Designing a minibinder against an RNase III domain-containing protein

The target is an RNase III domain-containing protein from Elsinoe australis.

Target sequence: MEADKQEFINNALANLGEALDRNLVWEALQMPGSGVPNINGRSIPAGHESLALVGDRVASLIMAVDSLLDGSGMTTTIQQNYQNNDKLAAICDEAGLTACINCNPTHEGDLGGRTKKATVKALIGAAYLTDNDTEMAKKVMRKLGVLKWEPVVTVVEPDVVAGAE

Starting binder sequence: SEDEAGLAADLARHLRSKRRLRRAYERAGGGLLTTQNYIVLMALLEVQYAVRYHRRTVANQLRRARQQ

Predicted starting complex, target first:
Amino acid sequence: MEADKQEFINNALANLGEALDRNLVWEALQMPGSGVPNINGRSIPAGHESLALVGDRVASLIMAVDSLLDGSGMTTTIQQNYQNNDKLAAICDEAGLTACINCNPTHEGDLGGRTKKATVKALIGAAYLTDNDTEMAKKVMRKLGVLKWEPVVTVVEPDVVAGAE
Amino acid sequence: SEDEAGLAADLARHLRSKRRLRRAYERAGGGLLTTQNYIVLMALLEVQYAVRYHRRTVANQLRRARQQ
């Protein structure tokens, strides 16, 4: 039980590549009904839900600011948020995070997409709350492929000359 | 859009307390509420709501832990 907890946290941190707060990571990994009664004295019958809300809103803010900085339109920002949200369950699987989720003790079979999406969002929320800053959340989002915004930009490298120039 | 003046005032107030976000807003020509600024303002307000909700829950747990 305790060894499993530390293994879940260690594996999630390894996949994220950032030094998030371990209590927040453990909260993020809690499926509703996981059987963990509290984390740091806090009862969590809804598991990672409130943390997932933080992550959802932080991701939207990060994308909105990035759109503002590079001049992208509101339509592009909304479309990117929608497309990323639809892919979060697959992102959870591909990042190796699904195996880190602490499931309901009576749960059998595959985890639902809702749980996987909430886990990814909760880990983004954990990243934000670790330092009260968007920088770590951005790094986590980039690592997971959530923040993959590629505007149309031509970059001229020192050793390469584009003909259009 | 109905309450754009109120949203702009809220955005200005929050930008004063968030150095990095304020710099991003200023680079975009801030001061006037545009469609792009509206998206940022709404996202900022939603983050603040979610954090307050989570912090209230955490604070309640810390108070209970101290009583144990």

All structures and binding outcomes here are computer predictions, not measurements.

Step 1. Binder V40, on helix 2, packs against target A64, V65 and L68. For binding, is V40->S one to keep or toss?

Result: Toss; predicted binding worsens. Serine only grazes those residues and target L61, and the binder shifts. A small polar side chain probably covers this hydrophobic patch less well than valine. The starting sequence remains the working design.

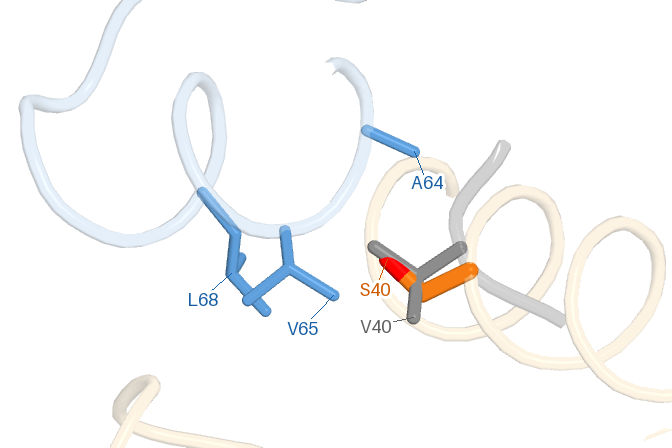
V40->S beside target A64, V65 and L68, with the old side chain gray, the new one orange and target residues blue. The close-ups each come from a single predicted structure, whose polar contacts are dashed; the text counts only contacts that most of the models share.

Step 2. Binder H54, on helix 2, hydrogen-bonds to target E27 and packs against target R42, S50, L51, V54 and L129. Does the H54->Y variant outperform the working design?

Result: Yes, by a wide predicted margin. Tyrosine keeps the hydrogen bond, now packs on E27 too, and retains the other contacts except R42. The pose shifts: binder Q61 and L62 engage target R42, and binder Y53 moves from target S50 to L53. The larger ring likely fills this partly hydrophobic site better while still offering E27 a donor. H54->Y joins the working design.

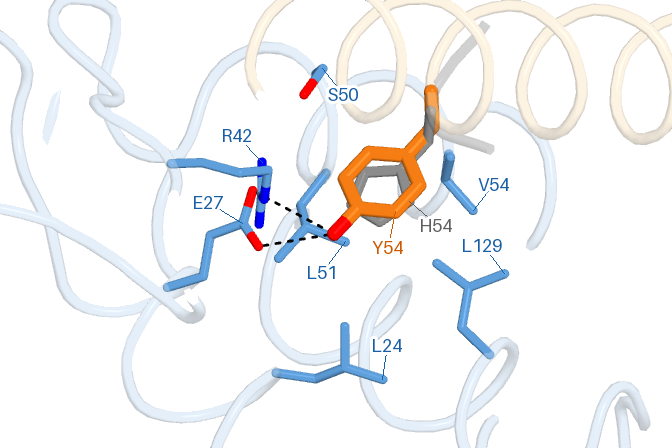
H54->Y with target L24, E27, R42, S50, L51, V54 and L129.

Step 3. Binder E2, at the start of helix 1, has no steady contact with the target. Does E2->P weaken or strengthen the association?

Result: Neither, in the prediction. Proline makes no lasting contact either, and its rigid backbone is usually tolerated where a helix begins. E2 stays.

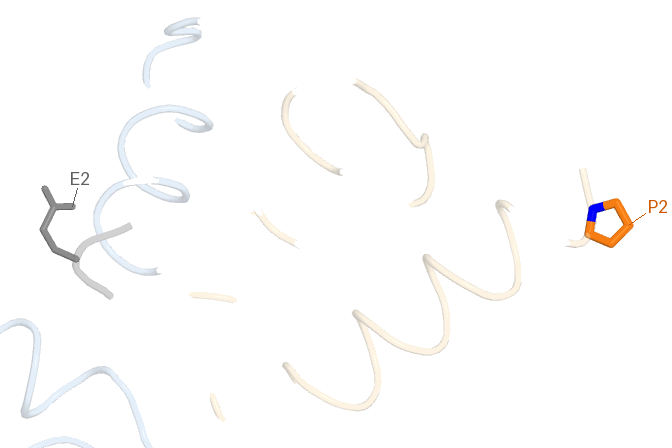
E2->P, with the old binder laid onto the new pose and no target residue close enough to draw.

Step 4. Binder L33, on helix 2, makes no lasting contact with the target. Is L33->R a good or bad idea for binding?

Result: Neither, really; predicted binding holds steady. The pose shifts, but arginine finds no partner on the target, which probably explains why the added charge matters so little. L33 stays.

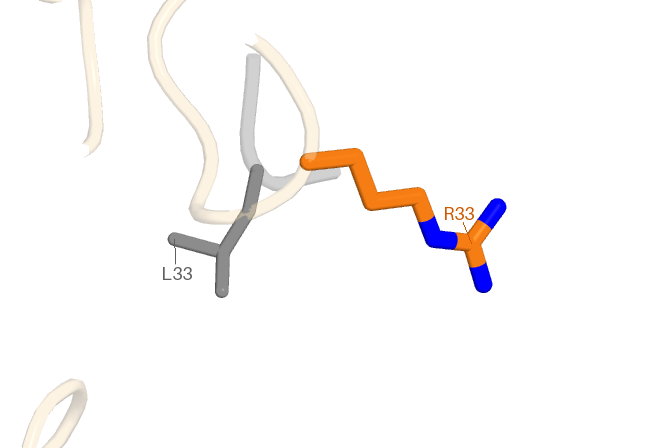
L33->R, with no target residue near enough to show.

Step 5. Binder V58, on helix 2, packs against R42 in a target loop. Is V58->T enhancing, neutral or detrimental for affinity?

Result: Detrimental, as modelled. Threonine still packs on R42 and adds a hydrogen bond to it, with a shift in pose. That bond may not repay the cost of taking a hydroxyl out of water, and threonine is also a poor helix former. V58 stays.

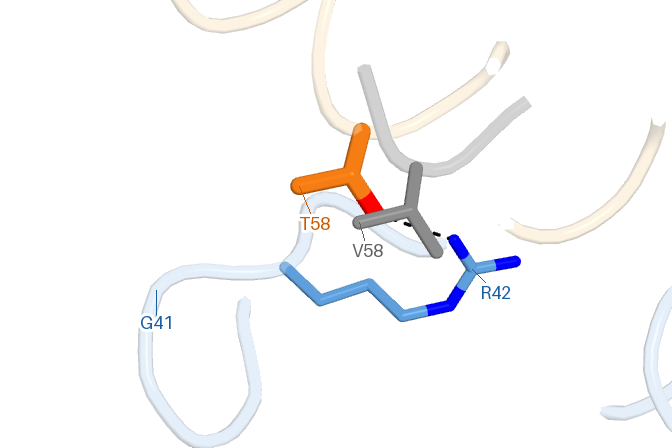
V58->T beside target G41 and R42.

Step 6. Binder Y54 hydrogen-bonds to target E27 and packs on it and on target S50, L51, V54 and L129. Would the Y54->E variant outcompete the working design?

Result: No, it is predicted to lose badly. No reliable pose emerges, so its contacts are unknown. Histidine and tyrosine both offer a ring and a hydrogen-bond donor, whereas glutamate would bring a negative charge near E27 and hydrophobic side chains, a likely mismatch. Y54 stays.

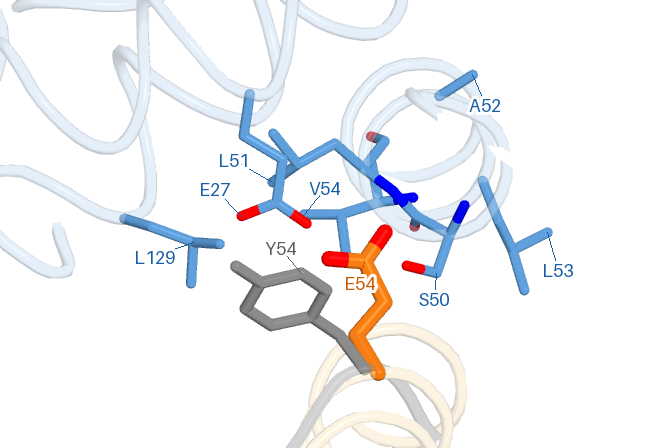
Y54->E laid onto the earlier design's pose, with target E27, S50, L51, A52, L53, V54 and L129.

Step 7. Binder L32, early in helix 2, has no steady target contact. Keep or toss L32->P?

Result: Either; predicted binding is essentially unaffected. Proline also stays clear of the target, while a shift in pose brings binder Y53 back against target S50. The helix probably tolerates proline this near its start. The working design retains L32.

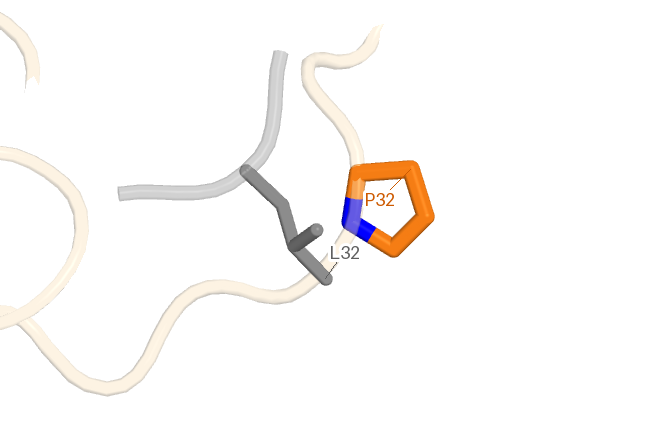
L32->P, with no target residue within drawing range.

Step 8. Binder G6, in helix 1, does not steadily touch the target. Is it fair to say that the G6->E variant binds better than the working design?

Result: No; predicted performance is on par. The pose shifts, but glutamate gains no contact. It generally suits a helix better than glycine, yet any such benefit does not show in binding here. G6 stays.

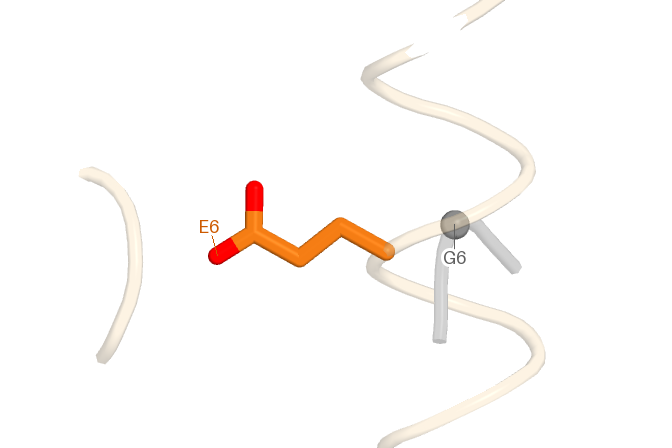
G6->E, with no target residue close enough to draw.

Step 9. Binder Y53, on helix 2, packs against target L53. Does Y53->K weaken or strengthen the association?

Result: It is predicted to do neither. Lysine only brushes target L53, and the pose shifts. This ring's packing seems to contribute little, unlike that of its binder neighbour Y54. The working design keeps Y53.

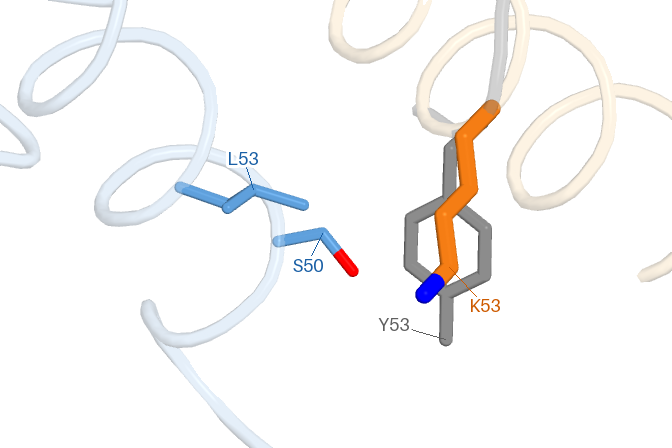
Y53->K beside target S50 and L53.

Step 10. Binder K18, in helix 1, has no lasting target contact. Good idea or bad idea: K18->R?

Result: Neither; computed affinity stays about level. Arginine reaches target Y128 with a hydrogen bond as the pose shifts. A bond from a long, flexible side chain may gain little over bonding to water. K18 stays.

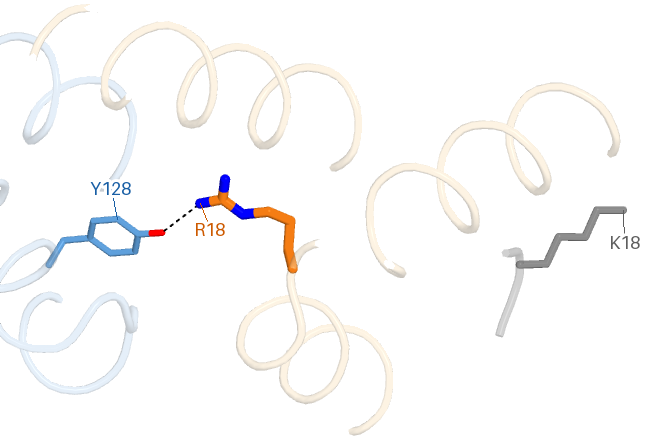
K18->R with target Y128, the old binder laid onto the new pose.

Step 11. Binder E46, on helix 2, packs against target R57 and forms a salt bridge with it. How would you classify E46->M: enhancing, neutral or detrimental?

Result: Strongly detrimental to predicted affinity. Methionine still packs on R57 but cannot pair with its charge. The pose shifts, and binder Y53 leaves target L53. Since step 9 suggests that contact is dispensable, the lost salt bridge is the likelier cause. E46 stays.

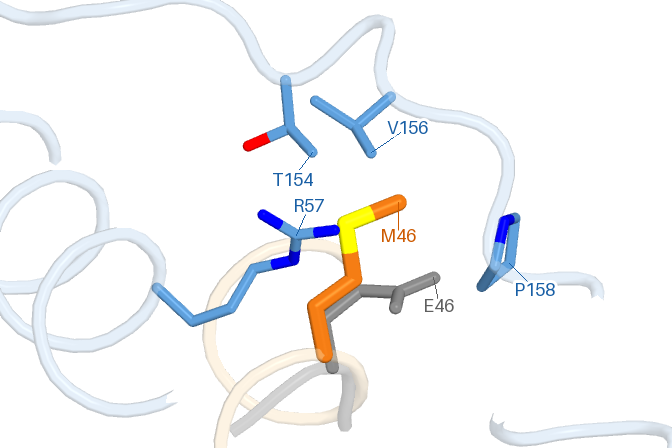
E46->M with target R57, T154, V156 and P158.

Step 12. Binder Q61, late in helix 2, packs on target R42 and hydrogen-bonds to it. Would the Q61->P variant outcompete the working design?

Result: No, the prediction has it losing. Proline makes no steady target contact. In the shifted pose, binder L62 leaves target R42 and binder Y53 leaves target L53, although binder Y54 gains packing and a hydrogen bond with R42. Proline removes glutamine's polar group and probably distorts the helix, and either could explain the loss. Q61 stays.

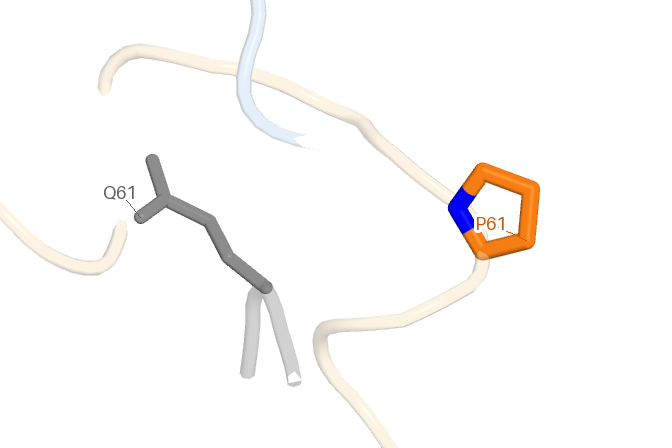
Q61->P, with the old binder laid onto the new pose and no target residue near enough to show.

Step 13. Binder L44, on helix 2, packs against target L61. Is L44->K one to keep or toss?

Result: Keep; predicted binding improves greatly. Lysine still packs on L61, presumably through its carbon chain, with its charged tip in water. Binder Y53 regains target S50, but that also happened in step 7 without benefit, so the contacts do not explain this gain. L44->K joins H54->Y in the working design.

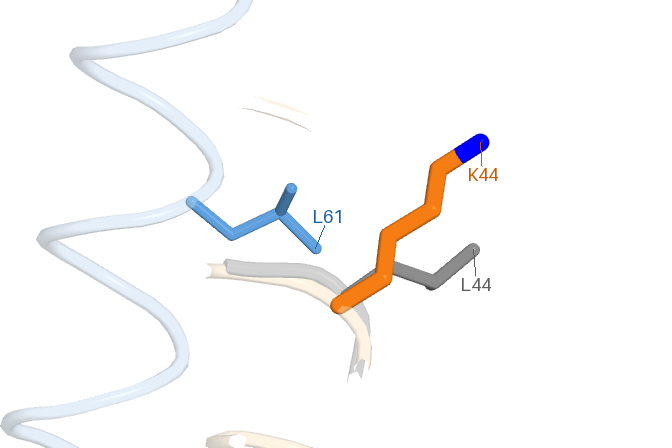
L44->K beside target L61.

Step 14. Binder V47, midway along helix 2, packs against target R57, V58, L61 and Y128. Does the V47->W variant outperform the working design?

Result: No, it is predicted to underperform by a long way. The binder adopts a different pose, in which tryptophan has no steady target contact. The site probably fits valine closely and has no room for so large a ring. V47 stays.

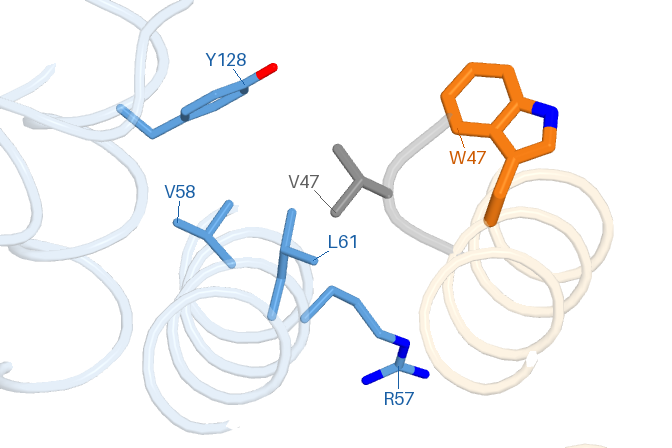
V47->W with target R57, V58, L61 and Y128.

Step 15. Binder L62, late in helix 2, packs on target R42. Does L62->A weaken or strengthen the association?

Result: Neither, as modelled. Alanine only skims target G41 and R42, so leucine's packing at this edge of the interface appears dispensable. The working design retains L62.

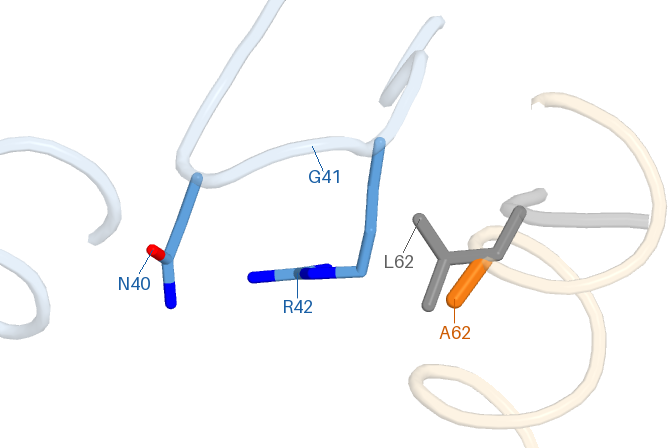
L62->A beside target N40, G41 and R42.

Step 16. Binder V51, on helix 2, packs against target Y128 and L129. Is V51->F a good or bad idea for binding?

Result: A bad idea; predicted binding drops sharply. The variant yields no trustworthy pose, so the reason is uncertain. Phenylalanine is likely too bulky for the space, much like tryptophan at binder position 47. V51 stays.

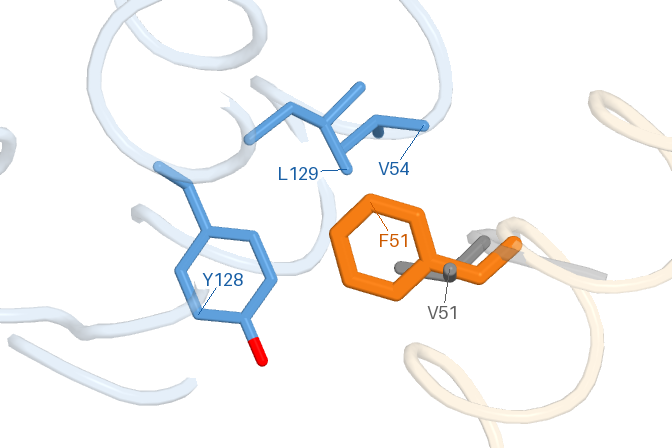
V51->F laid onto the earlier design's pose, with target V54, Y128 and L129.

The best design overall carries H54->Y/L44->K. It is predicted to bind far better than the starting design, with a confidently modelled interface.

Final binder sequence: SEDEAGLAADLARHLRSKRRLRRAYERAGGGLLTTQNYIVLMAKLEVQYAVRYYRRTVANQLRRARQQ

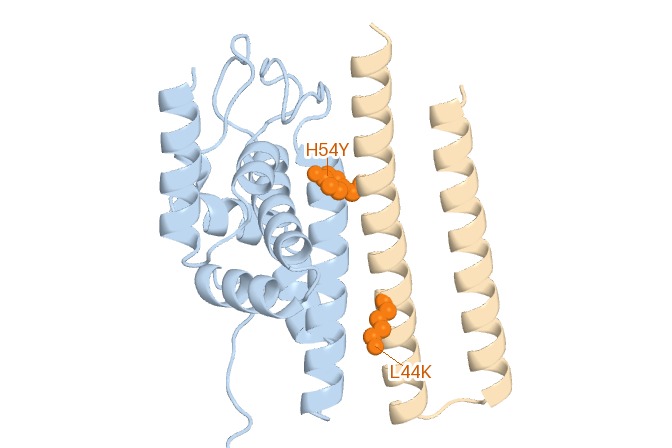
The whole final complex, with the target pale blue, the binder pale orange and the side chains that differ from the start as orange spheres.

For this target, the predictions favor an interface carried by binder helix 2, with compact hydrophobic side chains along its contact face. Binder V40 covers target A64, V65 and L68, binder V47 sits among target R57, V58, L61 and Y128, and binder V51 meets target Y128 and L129. Binder position 54 favors tyrosine, which hydrogen-bonds to target E27 and, in the final model, also packs on target L24, S50, L51, V54 and L129. Binder position 46 favors a negative charge opposite target R57. At binder position 44, beside target L61, lysine is preferred to leucine for reasons that remain unclear. Target R42 is best met, among the variants tried, by binder V58 and Q61.

In the binder, the predictions argue against serine at 40, loss of the charge at 46, large rings at 47 or 51, glutamate at 54, threonine at 58 and proline at 61. Binder positions 2, 6, 18, 32, 33, 53 and 62 each tolerate the edit tried. An extra hydrogen bond does not by itself raise predicted affinity, and this target appears to reward a close fit and well-matched charge more.